# Mutating a nanobody against a RelE/ParE family toxin

The target is a bacterial type II toxin-antitoxin system toxin of the RelE/ParE family.

Target sequence: MRVELSAYVEPDLDEIAAYIAADHPARAVSFIDEIAERFKRIGENPRLYQVRPDIRPDMRLAVHGKYLIMFWILVDSVSIERVVHGSRNLVDLAYPEGHTGNA

Starting nanobody, numbered sequentially along the chain: EVQLVESGGGLVQPGGSLRLSCAASGVTFRTYATGWFRQAPGKGREFVATHADRGGGVRTNYADSVKGRFTISRDNAGNSVYLQMNSLRAEDTAVYYCLFLVRLLSSGFLLRLYWGQGTQVTVSS

A model of the two together, with the target as the first chain:
């Protein structure tokens, strides 16, 4: 399936890349390359990843090291919504409009 | 392609100062981070300083051996990086390499790390 990136993905990756690059510039490059390859793999078999309705209905997660890729399946594509550290509040990130529901 | 041009190296006495410069040019890019590494004869490349400018502000890091003596800075456009080196010591003698971590704007979200050719700094009486 075609992979689409939400408007939040670029800022998410910018934040992660800058964080890594402050100490390990080469690792920042390899990390971004790894994430891009993971997006491709998600698009190839998106239904292999478990739905997490405790975060948001139809939301799926892929684990990449300490980071999580949050996505869902659309009609003709996969939409990557966020790439975030696993310690973040995932419900808040899944509802950028200010959802007040807790798990 | 992005090209880096380093300058400002040379011979200096102990206790002296030098200011290294590195200018990036080429295809359209956005700079994520810059920094300096150094390599003394017979040794591996050693971290010196980094400067990253993200939405939460500027993050700078220094090797313990240079803290308080060296200052990394970047111009407003982000295409040049500087290393002010004060109170230089013999052990600071090395080839200094600048680096740029950039996003190439013609290729989607693609990060590339570019290294300069190196500039020699020699601290000797």
């Amino acid at each position: 399936m075609r992979v689409e990136l939400s408007a939040y993905v670029e800022p998410d990756l910018d934040e992660i890349a800058a964080y890594i690059a402050a100490d390990h510039p080469a690792r920042a490059v390899s990390f971004i390359d790894e994430i891009a390859e993971r997006f491709k793999r998600i698009g190839e078999n998106p239904r292999l990843y478990q739905v997490r309705p405790d975060i948001r209905p139809d939301m799926r997660l892929a684990v990449h090291g300490k980071y999580l890729i949050m996505f869902w399946i659309l009609v003709d594509s996969v939409s990557i919504e966020r790439v975030v550290h696993g310690s973040r509040n995932l419900v808040d990130l899944a509802y950028p409009e200010g959802h007040t529901g807790n798990a | 392609e992005v090209q880096l041009v380093e300058s400002g190296g040379g011979l200096v006495q102990p206790g002296g100062s030098l200011r290294l410069s590195c200018a990036a040019s080429g295809v359209t890019f956005r700079t994520y981070a810059t920094g300096w590494f150094r390599q003394a004869p017979g040794k591996g490349r050693e971290f010196v300083a980094t400067h990253a400018d993200r939405g939460g502000g500027v993050r700078t890091n220094y090797a313990d051996s240079v803290k308080g003596r060296f200052t990394i800075s970047r111009d407003n456009a982000g295409n040049s990086v500087y290393l002010q080196m004060n109170s230089l010591r013999a052990e600071d003698t090395a080839v200094y390499y600048c680096l740029f971590l950039v996003r190439l704007l013609s290729s989607g979200f693609l990060l590339r790390l570019y290294w300069g050719q190196g500039t020699q700094v020699t601290v000797s009486s």

All structures and binding effects described here are computed, and none has been measured.

## 1. What does F109M/L110N do?

This mutant swaps an aromatic ring for a flexible chain and a leucine for a polar amide, both in the nanobody's CDR3 loop. The starting design has no reliable placement on the target, so its contacts are unknown. Predicted affinity stays about level. The mutant's placement is also uncertain, and the starting design remains the current lead.

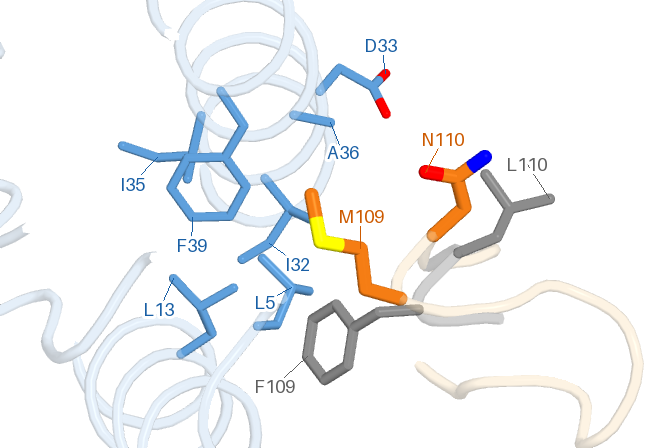
F109M/L110N, with old side chains in gray, new ones in orange and target residues, including L13, I32 and F39, in blue. Only one of the repeated predictions is pictured each time, with dashes for its possible hydrogen bonds; the description keeps to bonds found in a majority of the models.

## 2. How does G108S fare?

The mutation gives a CDR3 glycine with no known partner a small hydroxyl side chain. No real change in affinity is expected. The binding mode stays unresolved, and the mutation is dropped.

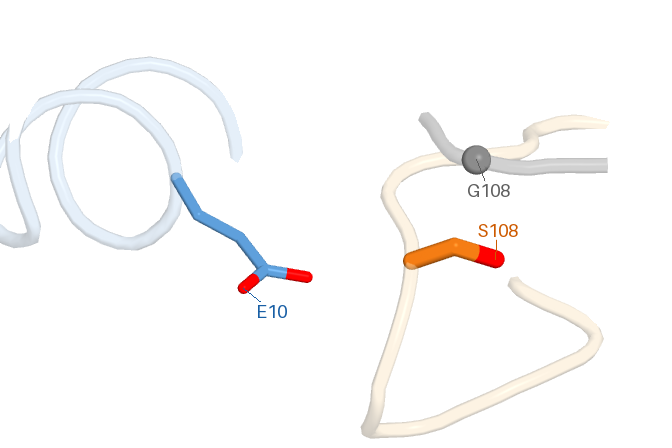
G108S with target residue E10.

## 3. What happens with L111D?

A negative charge replaces a CDR3 leucine whose contacts are unknown. Predicted affinity falls, and the mutant is set aside. No trustworthy pose explains why, though aspartate may be a poor match for a target rich in acidic residues.

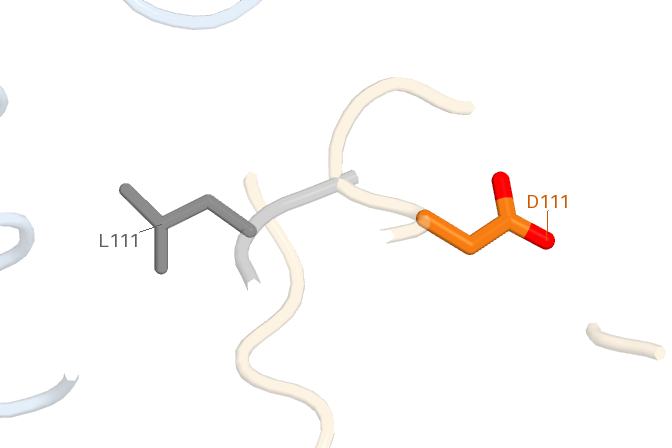
L111D, with no target residue near enough to draw.

## 4. What comes of R59F/L99F?

Phenylalanine replaces an arginine in CDR2 and a leucine in CDR3, neither with an established contact. Predicted affinity hardly moves. The added rings yield no definite pose, and neither is kept.

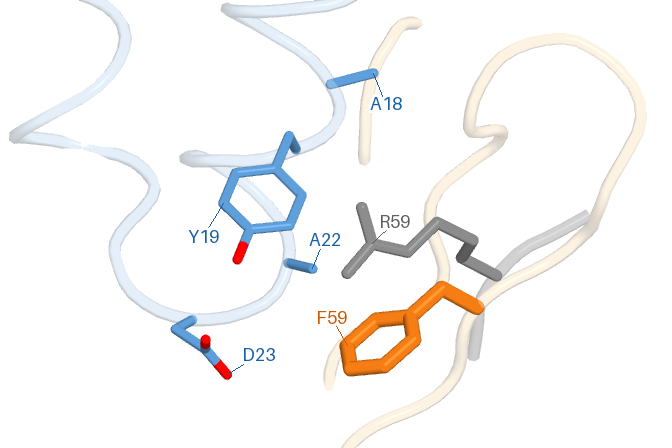
R59F with target residues A18, Y19, A22 and D23.

## 5. What is the effect of L113V?

This shortens a CDR3 leucine, again with no known partner, by one carbon. The mutation is expected to reduce affinity and is discarded. Valine may lack the necessary reach, but the pose is too uncertain to show it.

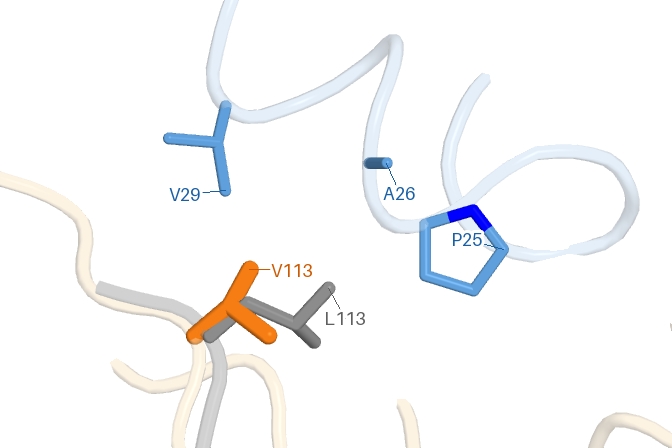
L113V with target residues P25, A26 and V29.

## 6. How does R103Y compare?

A neutral aromatic replaces a CDR3 arginine whose contacts cannot yet be assigned. Predicted affinity decreases, so the arginine stays. The mutant has no dependable pose, but losing a positive charge could plausibly matter against an acidic target.

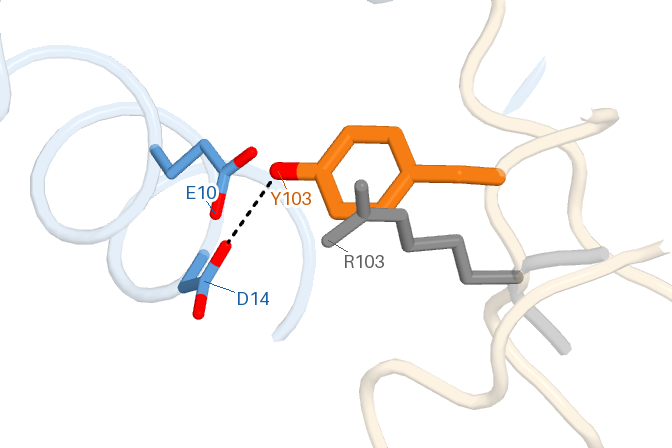
R103Y with target residues E10 and D14.

## 7. What does R54I change?

In CDR2, a compact hydrophobic side chain replaces a long charged one with no established partner. Predicted affinity rises, and this mutant becomes the current lead.

The nanobody now has a well-defined pose, with I54 resting against the target's A18 and Y19. Alanine leaves a shallow nonpolar patch on a helix, which isoleucine probably covers better than arginine does.

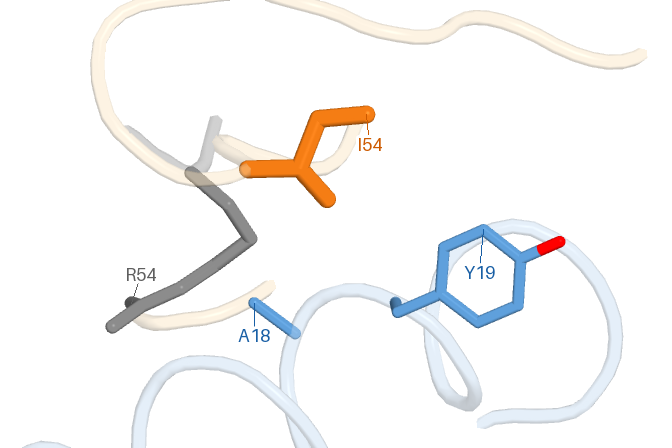
R54I with target residues A18 and Y19.

## 8. How does L110W fare?

In the current lead, CDR3's L110 only grazes the target's I32, D33 and A36. Enlarging it to tryptophan is expected to reduce affinity, and the mutation is dropped. The pose becomes uncertain, perhaps because this edge of the interface cannot accommodate so large a ring.

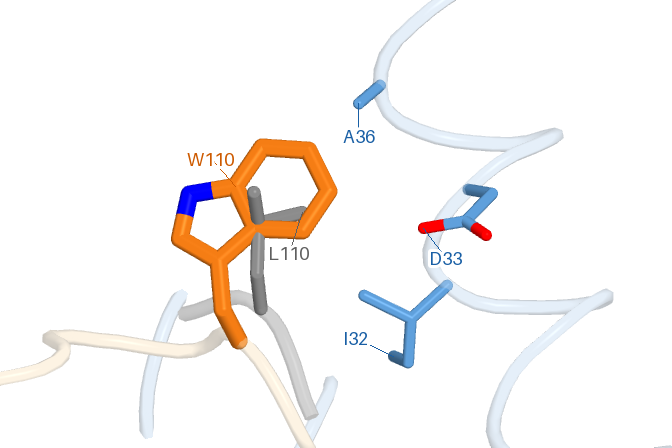
L110W with target residues I32, D33 and A36.

## 9. What happens with F109M/L111I?

Both CDR3 residues lie on nonpolar target surface: F109 against L5, L13, I32, A36 and F39, and L111 against A28 and I32. Predicted affinity falls, leaving the current lead in place.

The mutant has no reliable pose. Both replacements are still hydrophobic, which suggests that shape matters here too, although either could be responsible.

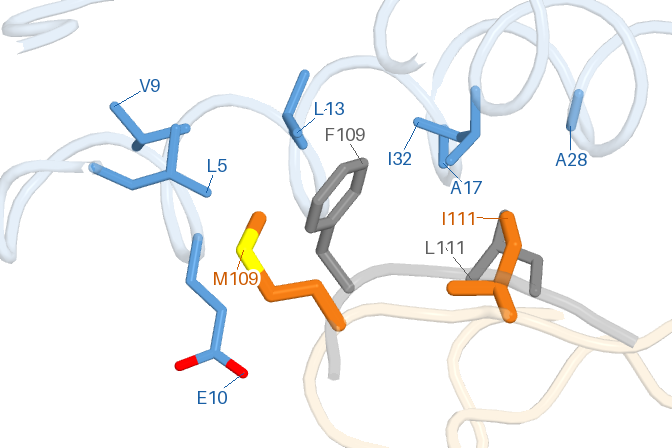
F109M/L111I with target residues including L5, L13, A28 and I32.

## 10. What comes of D53N/F109Y?

D53N removes the charge from a CDR2 residue that brushes the target's A18. F109Y adds a hydroxyl to the ring lying among the target's L5, L13, I32, A36 and F39. Together they are expected to reduce affinity, and the mutant is discarded.

No clear pose survives. Burying a hydroxyl without a partner can be costly, but the effect cannot be separated from that of D53N.

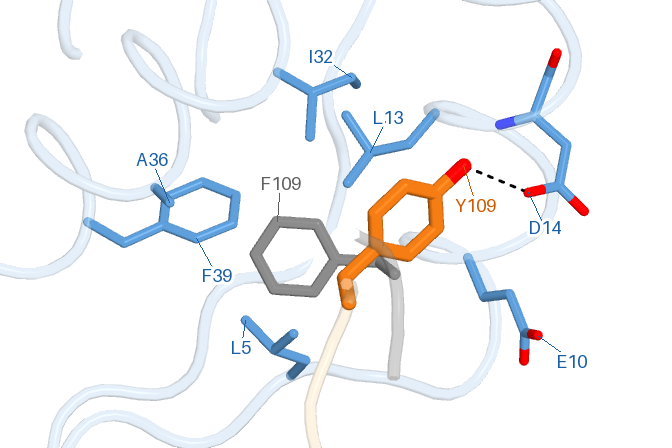
F109Y with target residues including L5, L13, D14, I32 and F39.

## 11. What does G108Y/F109M/L113F do?

Three CDR3 residues change: G108, which skims the target's E10; F109, in its hydrophobic patch; and L113, which sits on the target's A26. Predicted affinity decreases sharply, and none of the mutations is kept.

The mutant cannot be placed with confidence. Two new rings may crowd the loop just as it loses the ring that made broad contact.

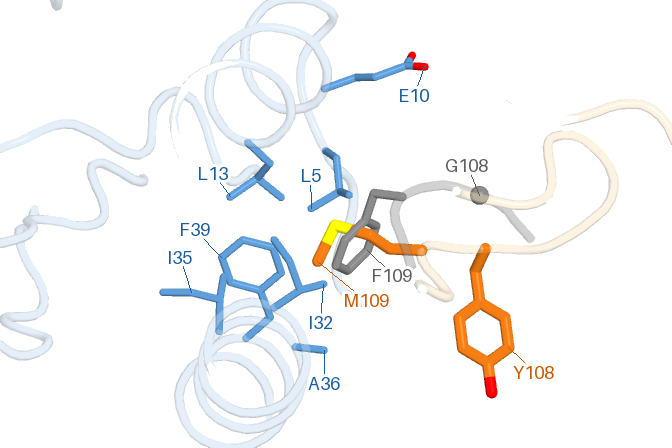
F109M and G108Y with target residues including E10, L13, I32 and F39.

## 12. How does Y32H/G108Y/L113Y compare?

CDR1's Y32 hydrogen-bonds to the target's D14 and lies against both D14 and A18. The nanobody's G108 is just in reach of the target's E10, and L113 covers the target's A26. Predicted affinity falls steeply, so the current lead stands.

The pose is again unresolved. Histidine may be too short to reproduce the tyrosine's bond, but this mutant also shares G108Y and an aromatic at 113 with the previous one, so the cause is open.

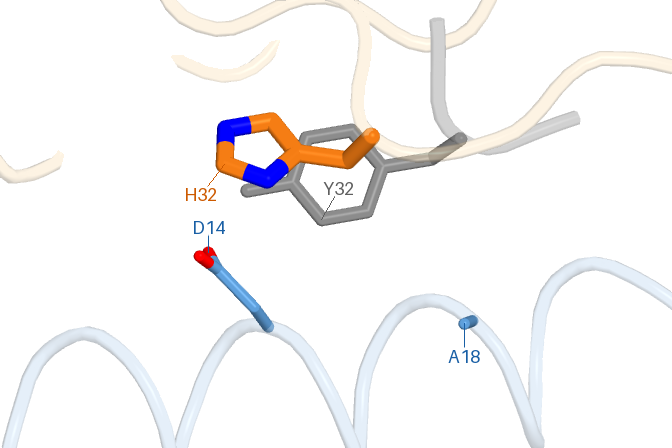
Y32H with target residues D14 and A18.

## 13. What is the effect of R59Y?

CDR2's R59 leans on the target's A22 and forms a salt bridge with its D23. With tyrosine there, predicted affinity is essentially unchanged, and the mutation is not adopted.

Y59 makes only glancing contact with A22, and the nanobody's A33 loses touch with the target's A21. The salt bridge apparently contributes little, as is common for ion pairs exposed to water.

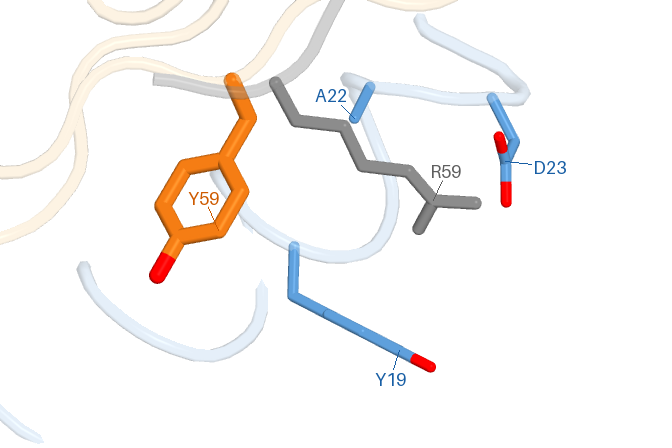
R59Y with target residues Y19, A22 and D23.

## 14. What happens with G108K/F109H?

Lysine replaces the CDR3 glycine near the target's E10, and histidine replaces the phenylalanine in the patch around the target's L13 and I32. The pair is expected to reduce affinity and is set aside.

No reliable pose emerges. A smaller, polar ring probably suits that patch poorly, though the lysine may also disturb the loop.

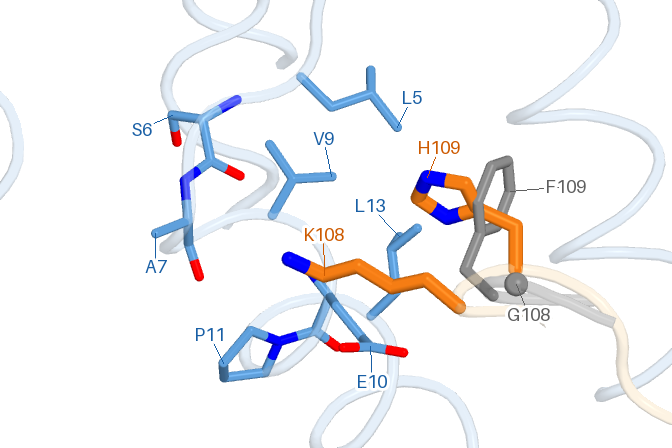
F109H and G108K with target residues including L5, V9, E10 and L13.

## 15. What does L99R change?

L99, at the base of CDR3, rests on the target's P25. Predicted affinity increases with arginine, making this mutant the current lead.

R99 still lies on P25 and forms no salt bridge, but the interface shifts around it. The nanobody's L101 reaches the target's A21, and F109 gains the target's E10 and D14. Meanwhile, the nanobody's Y32 stops packing on D14, its A33 leaves A21, and its T50 loses a hydrogen bond to the backbone of the target's A22. The benefit may come from this reseating or from added positive charge near an acidic surface.

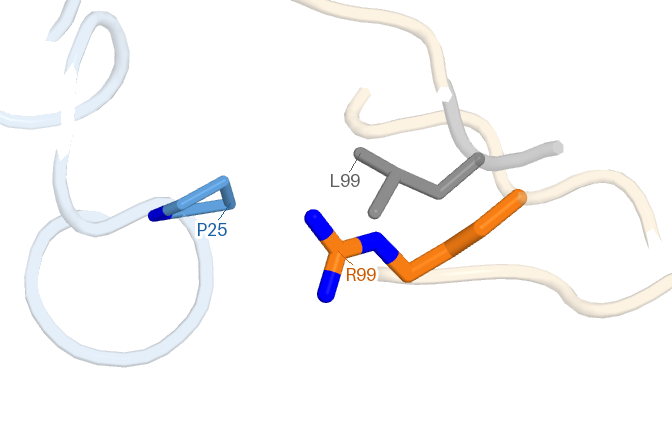
L99R with target residue P25.

## 16. How does R30F fare?

CDR1's R30 forms a salt bridge with the target's D14. Predicted affinity falls with phenylalanine, so R30 stays.

F30 finds no lasting contact, and the nanobody's R103 picks up a salt bridge to D14. That substitution apparently does not make up for trading a charged partner for an unused ring.

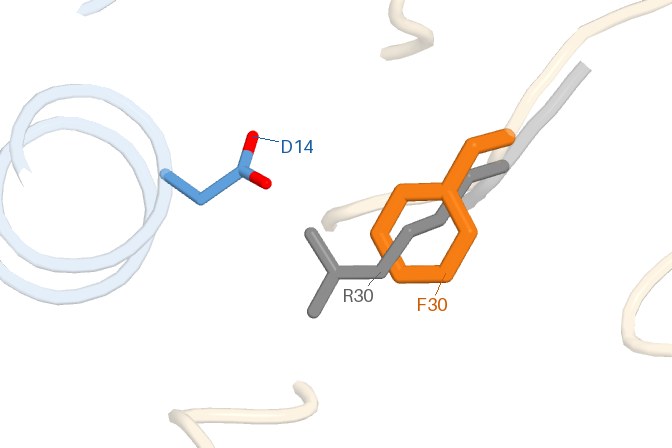
R30F with target residue D14.

## 17. What comes of T50K/A52I/F109Y?

In CDR2, T50 has no stable contact and A52 touches the target's A22. CDR3's F109 now lies against the target's E10, L13, D14 and I32. Predicted affinity rises greatly, and all three mutations enter the current lead.

K50 hydrogen-bonds to the backbone of A22, while I52 offers that alanine a larger nonpolar surface. Y109 keeps the phenylalanine's contacts and adds hydrogen bonds to both the side chain and backbone of D14. The nanobody's R30 gives up its salt bridge to D14, and Y32 comes away from the target's A17 and A18.

F109Y was also part of the weaker-predicted mutant 10. The ring's shift toward D14 after L99R may have given the hydroxyl a partner, but the accompanying mutations differ too, and none of these three can take the credit alone.

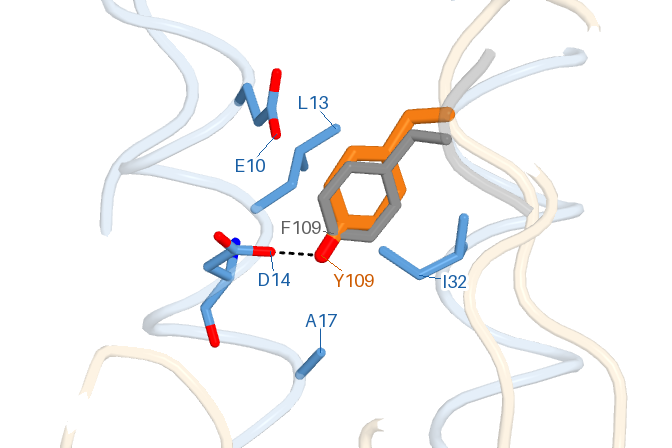
F109Y with target residues E10, L13, D14, A17 and I32.

## 18. What does Y32L/I54F/R103Y do?

CDR1's Y32 lies against the target's D14 and hydrogen-bonds to it, CDR2's I54 covers the target's D14 and A18, and CDR3's R103 contacts the target's E10 through packing and a salt bridge. The mutant is expected to reduce affinity severely and is discarded.

Its pose is uncertain. Removing two partners of acidic residues while enlarging a packed side chain is a likely explanation, consistent with the predicted loss from R103Y alone in mutant 6.

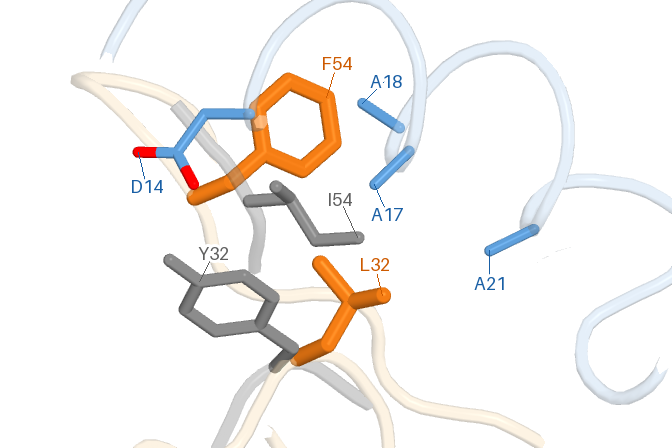
I54F and Y32L with target residues D14, A17, A18 and A21.

## 19. How does G57S/L110I compare?

CDR2's G57 has no persistent contact, and CDR3's L110 only brushes the target's D33. Predicted affinity increases, and the mutant becomes the current lead.

S57 lightly touches the target's A18, while I110 makes no steady contact. These small differences do not explain the gain. Either mutation might help by restricting its loop's flexibility.

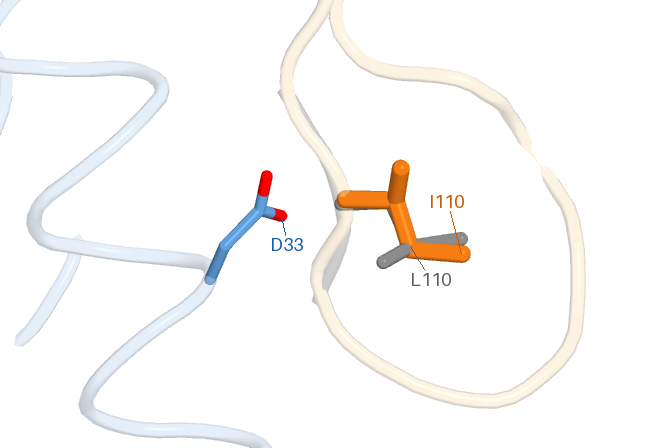
L110I with target residue D33.

## What does this target want from a binder?

The best design is mutant 19, which carries T50K/A52I/R54I/G57S/L99R/F109Y/L110I. It has a confident modelled interface and far higher predicted affinity than the starting nanobody.

Final sequence: EVQLVESGGGLVQPGGSLRLSCAASGVTFRTYATGWFRQAPGKGREFVAKHIDIGGSVRTNYADSVKGRFTISRDNAGNSVYLQMNSLRAEDTAVYYCRFLVRLLSSGYILRLYWGQGTQVTVSS

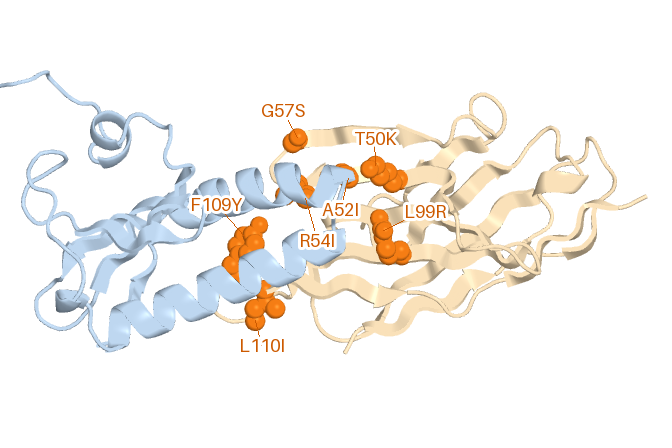
The whole final complex, with the target in pale blue, the nanobody in pale orange and side chains that differ from the start as orange spheres.

The predictions favor a binder that covers the target's nonpolar helical surface with medium-sized aliphatic side chains. The nanobody's I52 sits on the target's A22, I54 on D14 and A18, L111 on A28, V29 and I32, and L113 on A26. R99 supplies a long side chain over the target's P25.

They also favor hydrogen-bond donors and positive charges for the acidic residues alongside that surface. The nanobody's Y109 does double duty, packing against the target's L13 and I32 while bonding to D14, which also accepts a bond from Y32. The nanobody's R103 and R112 pair with the target's E10 and D33, respectively, and K50 reaches the backbone of A22. Not every ion pair counts equally, since the one with the target's D23 appears dispensable.

On the nanobody, the predictions argue against aspartate at 111, valine at 113, tryptophan at 110, and aromatics in place of R30 or R103. Bulky residues at 108 or 113, replacing Y32, and methionine or histidine at 109 also look unfavorable, though that evidence comes only from combined mutations.